A leucine on a short helix marks this site on the EfeO-type cupredoxin-like domain-containing protein from Methylomonas. A 117-residue nanobody gathers several hydrophobic side chains around it and pairs its own backbone with a nearby target strand.

Target sequence: MVFSTAALALSPEEEERVKECKRPKFRDFVPEQKAEVDAGTEISFHISHNADPLTVTAEARGEKMKVNVVDKKNFYFVTAKLPPLTPGFARVHVTAKSAESKLESGCLGQDGWLLKIKGEATAKPAEQPAAAQ

Starting nanobody: QLQLVESGGGLVQAGGSLRLSCTASGSTKSMGWFRQGPGKEREFVAVIVIDGGNTYYVDSVKGRFTISRDNAKNTLYLQMNSLKSEDTAVYYCAASLRVSLRRLDYWGKGTRVTVSS

In silico complex, binder last:
Amino acid sequence: MVFSTAALALSPEEEERVKECKRPKFRDFVPEQKAEVDAGTEISFHISHNADPLTVTAEARGEKMKVNVVDKKNFYFVTAKLPPLTPGFARVHVTAKSAESKLESGCLGQDGWLLKIKGEATAKPAEQPAAAQ
Amino acid sequence: QLQLVESGGGLVQAGGSLRLSCTASGSTKSMGWFRQGPGKEREFVAVIVIDGGNTYYVDSVKGRFTISRDNAKNTLYLQMNSLKSEDTAVYYCAASLRVSLRRLDYWGKGTRVTVSS
Repeated sequence: MVFSTAALALSPEEEERVKECKRPKFRDFVPEQKAEVDAGTEISFHISHNADPLTVTAEARGEKMKVNVVDKKNFYFVTAKLPPLTPGFARVHVTAKSAESKLESGCLGQDGWLLKIKGEATAKPAEQPAAAQ
Repeated sequence: QLQLVESGGGLVQAGGSLRLSCTASGSTKSMGWFRQGPGKEREFVAVIVIDGGNTYYVDSVKGRFTISRDNAKNTLYLQMNSLKSEDTAVYYCAASLRVSLRRLDYWGKGTRVTVSS
């Protein structure tokens, strides 16, 4: 018994790699925060070039979007179309993993922003984009 | 093991179109196209993630090339429009059993595309 059933501990070298993991960064969200848009509107954002472009996800209200990624050399340009959404506020949640991570859980970057789907709807308070990882 | 067979290469005039095909002998998680021009290193062209259909392109081909897959035929396509002399290369189909760009473990023998001016 050894040390109880707690999760496996990382070696000092593994802990150092986790601390050095550079999470992908997200910038230049379009349409901008709280913009009023139609359902099906194209959205876009930039991801830092340390991301693995095959791991990019985007979703709103639990609906995953098909993403298209273009390698702009210094960053990735991502586009997607909003799913059919009823009117009201919807948070677009985006993720990507670092291409350099060897960790099983990955070096996950997360972000998001709020859009308002046009029409008659009850506005709901938006949560701030998640920053902690 | 997993085998990839390309077809569709050939000689075409600038401004023309070609469609490359690649048939995989088994299941894959990602497939894509790479190319190597004369005297150049092999470069990424486009990749598709089989589940969900997410696509990735190098900037120089966006808007001209379209990657797609026919799930029923287990076949990857690259539709190449508005071809330029700079697109002259051997095009390789590549695949992974994982969603990955860094280590594509399986490669075809390549198909030659020549764009004449």

Each candidate below is compared with its parent, the best design up to that point. All structures and outcomes reflect a computer model's view of the interface, not laboratory measurements. Residues are numbered sequentially along each chain, not by an antibody scheme.

## Y56K

The binder's Y56 rests against the target's P53, L54 and V69. True or false: Y56K would outperform the parent? False: it is predicted to bind far worse. The model cannot place this candidate reliably, probably because lysine brings a charge to a hydrophobic patch.

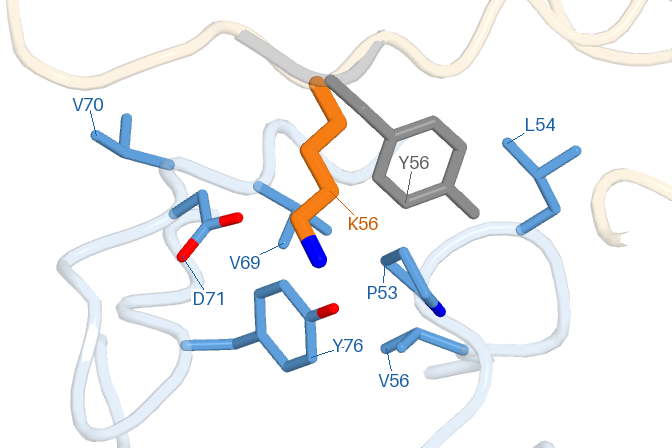
Y56K laid onto the parent's pose, with the old side chain gray, the new one orange, and target residues including P53, L54 and V69 blue. Only one of the repeated predictions is pictured each time, with dashes for its possible hydrogen bonds; some don't hold up in repeat predictions, and the text doesn't count them.

## G53E

The binder's G53 grazes the target's K66. What would you expect from G53E? Expect much weaker binding. No convincing complex emerges, even with opposite charges on offer. This loop position may need glycine's small size or its freedom to bend.

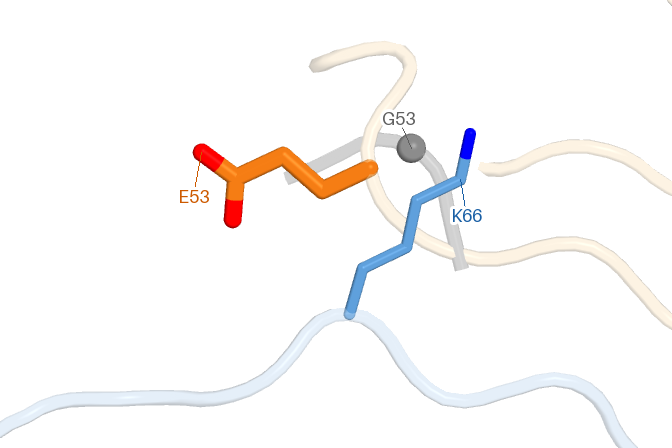
G53E beside the target's K66.

## V49T

The binder's V49 leans on the target's L54. Does V49T outperform the parent? No, predicted binding falls sharply, and the nanobody's placement becomes uncertain. Threonine has nearly valine's shape, so the likely problem is a hydroxyl where a methyl group used to meet the leucine.

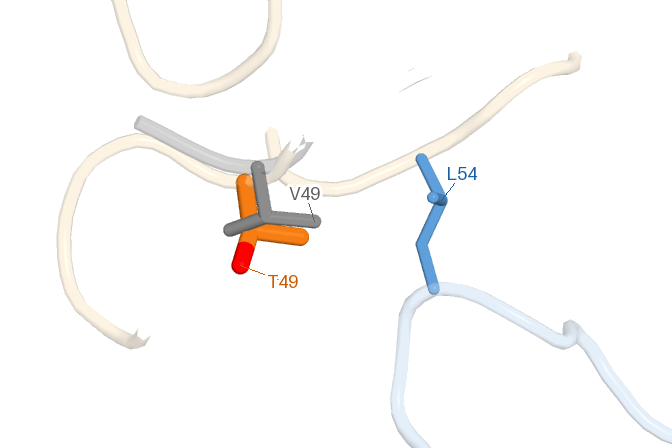
V49T beside the target's L54.

## T55S

The binder's T55 makes backbone hydrogen bonds with the target's V67 and V69, and also hydrogen bonds to N68. True or false: T55S would beat the parent? False: it is predicted to do far worse, with no dependable binding arrangement. Serine keeps the hydroxyl but loses a methyl branch, which may help hold the backbone in strand form.

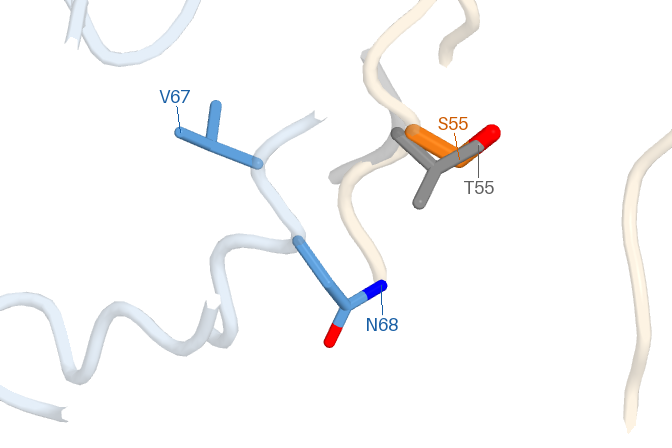
T55S laid onto the parent's pose, near the target's V67 and N68.

## Y56R

The binder's Y56 still covers the target's P53, L54 and V69. What would you expect from Y56R? Expect binding to weaken greatly. The model fails to settle on a complex. As with lysine, a charged tip seems a poor match for this nonpolar surface.

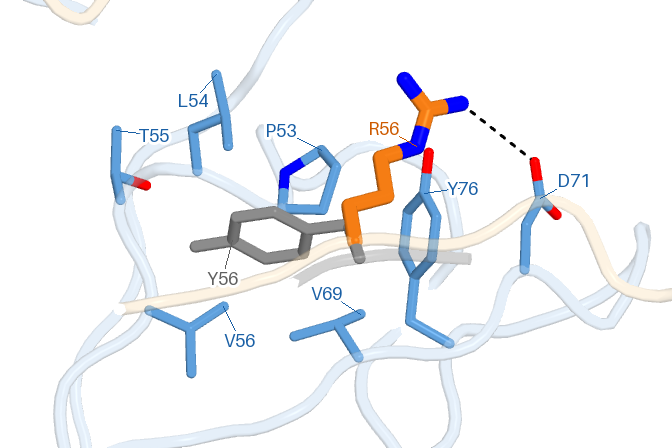
Y56R among target residues including P53, L54, V69 and D71.

## S30V

The binder's S30 only brushes the target's L54. Does S30V outperform the parent? Yes, predicted binding is far stronger, and this candidate becomes the parent.

V30 now packs against the leucine, plausibly extending the hydrophobic cover around it. Elsewhere, the binder's K62 loses its hydrogen bond to the target's N68, apparently an affordable loss.

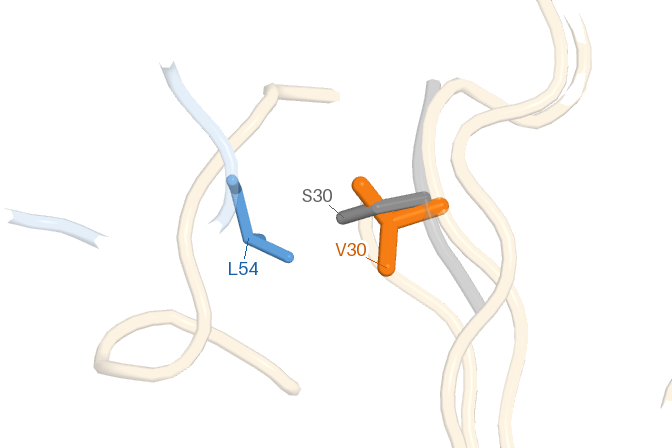
S30V next to the target's L54.

## V47W+G52D

In the new parent, the binder's V47 lightly touches the target's L54, and its G52 just reaches the target's K66. True or false: V47W+G52D would bind better? False: the prediction is far worse, and the docking is unreliable. Tryptophan may crowd the leucine, or aspartate may disturb the loop, but neither replacement is tested alone.

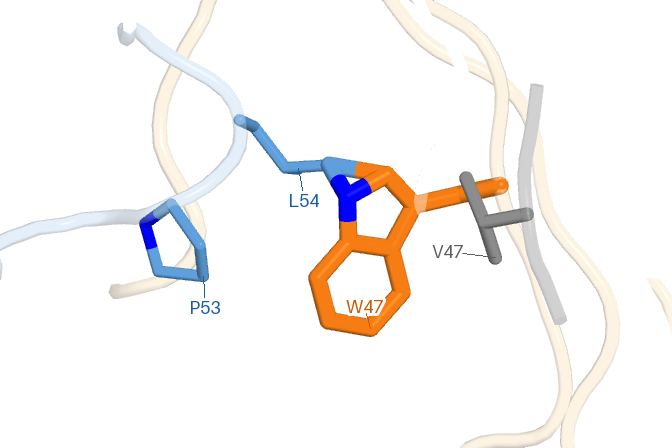
The V47W replacement near the target's P53 and L54.

## G53A

The binder's G53 has only a glancing contact with the target's K66. What would you expect from G53A? Expect much weaker binding.

A53 does pack against K66, so the contacts do not explain the drop. Since glutamate also fares badly here, the loop may depend on a backbone shape that glycine adopts most easily.

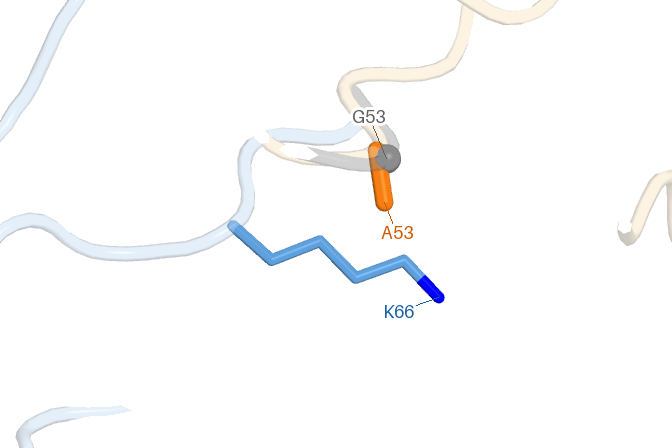
G53A alongside the target's K66.

## T55V

The binder's T55 pairs with the backbone of the target's V67 and V69 and hydrogen bonds to N68. Does T55V outperform the parent? No, it is predicted to fall far behind, with no clear position on the target.

Valine keeps threonine's branching but lacks its hydroxyl, the reverse of serine. Together, the two candidates suggest that this position needs both features.

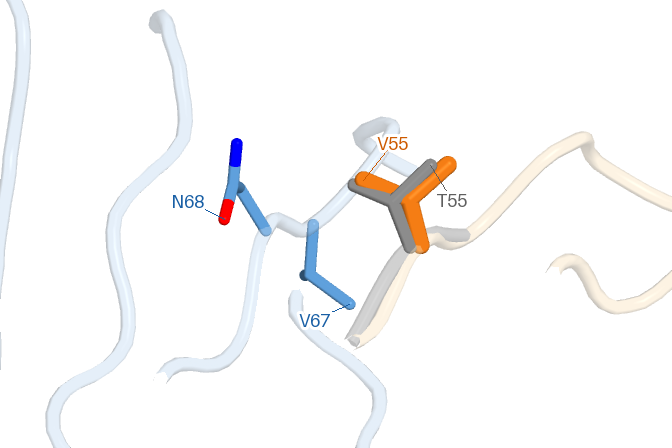
T55V facing the target's V67 and N68.

## R102L

In this parent, the binder's R102 makes only faint contact with the target's A99. True or false: R102L would come out ahead? False: modelled binding is far weaker.

L102 packs against A99, and the binder's K62 regains its hydrogen bond to the target's N68, so the contacts leave the loss unexplained. Perhaps this position is exposed to water and prefers a charged side chain.

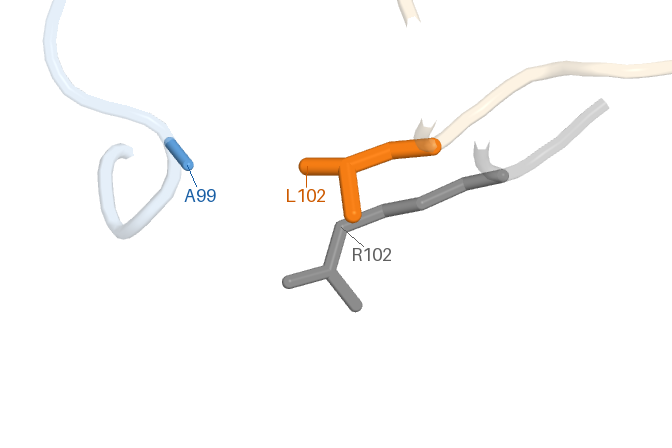
R102L beside the target's A99.

## G52Y

The binder's G52 skims the target's K66. What would you expect from G52Y? Expect weaker binding. The tyrosine only grazes the target's K64 and K66, so it probably adds bulk to the loop without finding a surface to rest on.

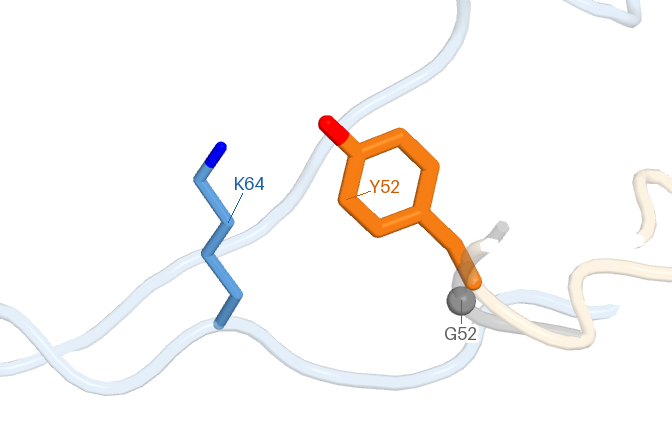
G52Y near the target's K64.

## Y56R with V30 in place

In the S30V parent, the binder's Y56 contacts the target's P53, L54, V69 and Y76, and both touches and hydrogen bonds to D71. Does Y56R outperform this parent? No, predicted binding is again far worse, and no trustworthy complex forms. Any attraction to D71 seems too small to pay for a charge beside the hydrophobic patch.

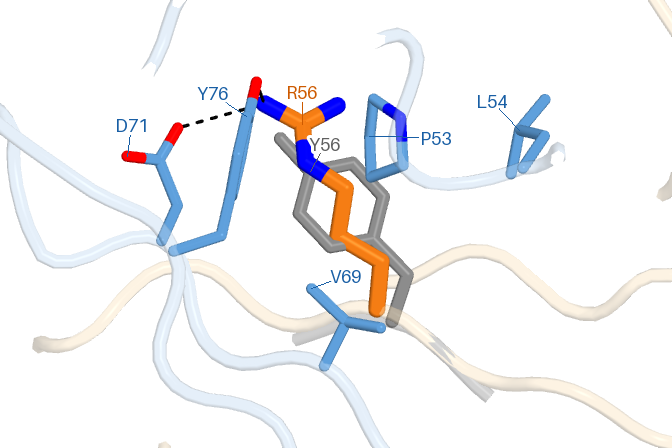
Y56R with the target's P53, L54, V69, D71 and Y76.

## V30M

The binder's V30 sits against the target's L54. True or false: V30M would outperform the parent? False: it is predicted to bind less well. Methionine packs against the same leucine, so the contacts do not separate the two. Compact valine may simply fit better than a long, flexible chain.

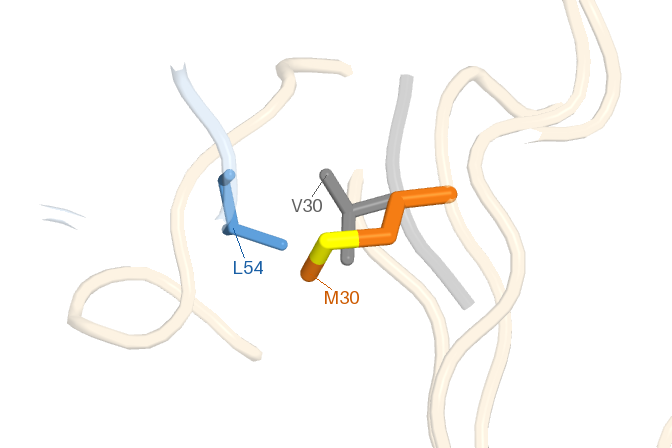
V30M next to the target's L54.

## G52S+R102K

The binder's G52 and R102 lightly touch the target's K66 and A99, respectively. What would you expect from G52S+R102K? Expect stronger binding. Both replacements join S30V in the parent.

S52 still only brushes K66, while K102 hydrogen bonds to the backbone of A99. That bond could contribute, and lysine preserves the charge that leucine removed. Because the replacements arrive together, though, neither can take the credit.

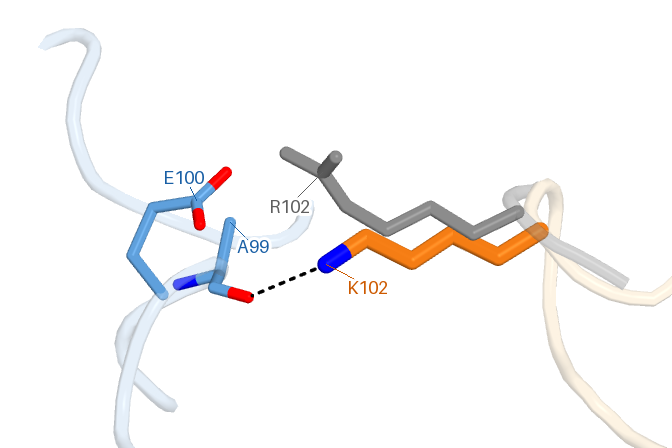
The R102K replacement near the target's A99 and E100.

## T55H+V99W

The binder's T55 bonds to the target strand at V67, N68 and V69, while the binder's V99 presses on the target's L54. Does T55H+V99W outperform the parent? No, computed binding is far weaker, and the model cannot dock it with confidence.

The earlier losses at binder position 55 make histidine a suspect, but tryptophan could also overfill the space around the leucine.

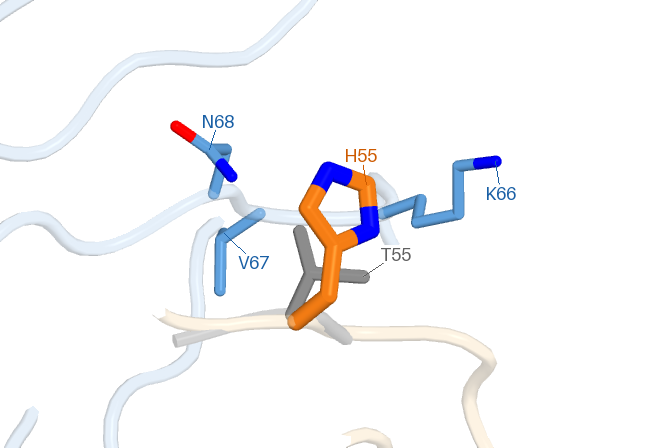
The T55H replacement laid onto the parent's pose, by the target's K66, V67 and N68.

## Y56L

The binder's Y56 lies against the target's P53, L54, V69, D71 and Y76, with a hydrogen bond to D71. True or false: Y56L would beat the parent? True: it is predicted to bind better, and the replacement is carried forward.

L56 gives up D71 but keeps P53, L54, V69 and Y76. Set beside the lysine and arginine results, this suggests that hydrophobic packing is what counts here, and that the ring and its hydroxyl are dispensable.

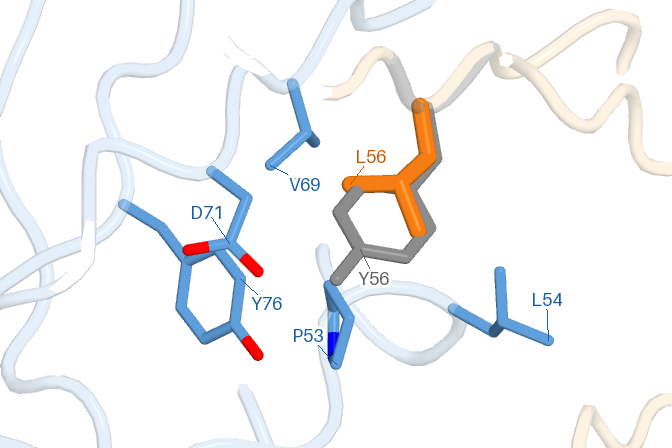
Y56L among the target's P53, L54, V69, D71 and Y76.

## S100T

The binder's S100 just grazes the target's L54. What would you expect from S100T? Expect roughly unchanged binding, so the parent keeps its serine. Threonine's contact is equally faint, and its extra methyl group apparently finds little to do.

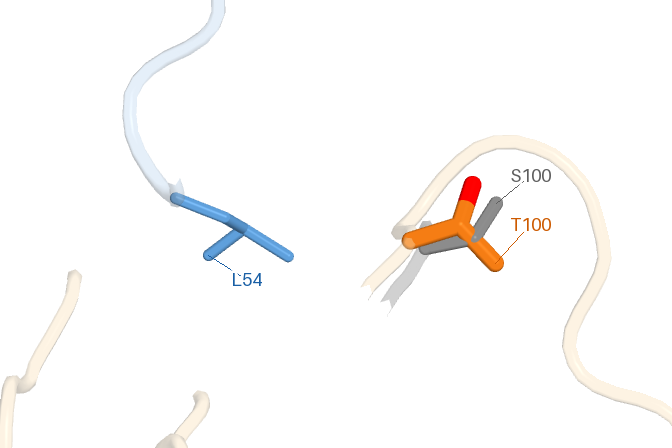
S100T near the target's L54.

## What this target wants

The best design overall is S30V+G52S+Y56L+R102K. It has a confidently modelled interface and is predicted to bind far better than the starting nanobody.

Final sequence: QLQLVESGGGLVQAGGSLRLSCTASGSTKVMGWFRQGPGKEREFVAVIVIDSGNTLYVDSVKGRFTISRDNAKNTLYLQMNSLKSEDTAVYYCAASLRVSLKRLDYWGKGTRVTVSS

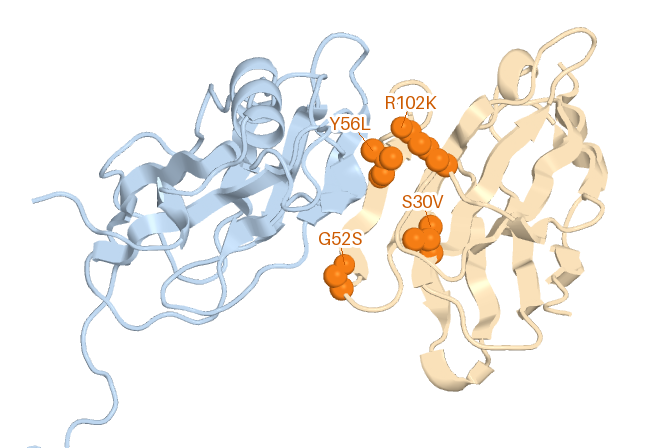
The whole final complex, with the target pale blue, the binder pale orange, and side chains that differ from the start as orange spheres.

The predictions favor a hydrophobic collar around the target's L54, supplied by the binder's V49, L56, V99 and L101. Position 49 prefers valine to its polar look-alike, threonine. Position 56 also reaches the target's P53, V69 and Y76, and does best with leucine among the residues tried. Valine is favored at binder position 30 too, although its packing against the leucine is not among the main contacts in the final model.

They also favor an intact strand pairing, with the backbone of the binder's T55, Y57 and D59 bonded to the target's V67, V69 and D71. Threonine at 55 appears to be needed for both its branching and its hydroxyl. At one end of this stretch, the binder's N54 hydrogen bonds to the backbone of the target's V56 and V67. At the other, the binder's D59 forms a salt bridge with the target's K72 and joins the binder's K62 in packing against the target's V70. Apart from T55, these roles rest on modelled contacts alone.

At the binder's margins, the predictions favor glycine at 53, and serine at 52 together with lysine at 102, though the lysine's hydrogen bond does not persist in the final model. They argue against a positive charge at 56, leucine at 102 and a large ring at 52. Both candidates that add tryptophan near the target's L54 also fare badly, but each carries a second replacement that could be responsible.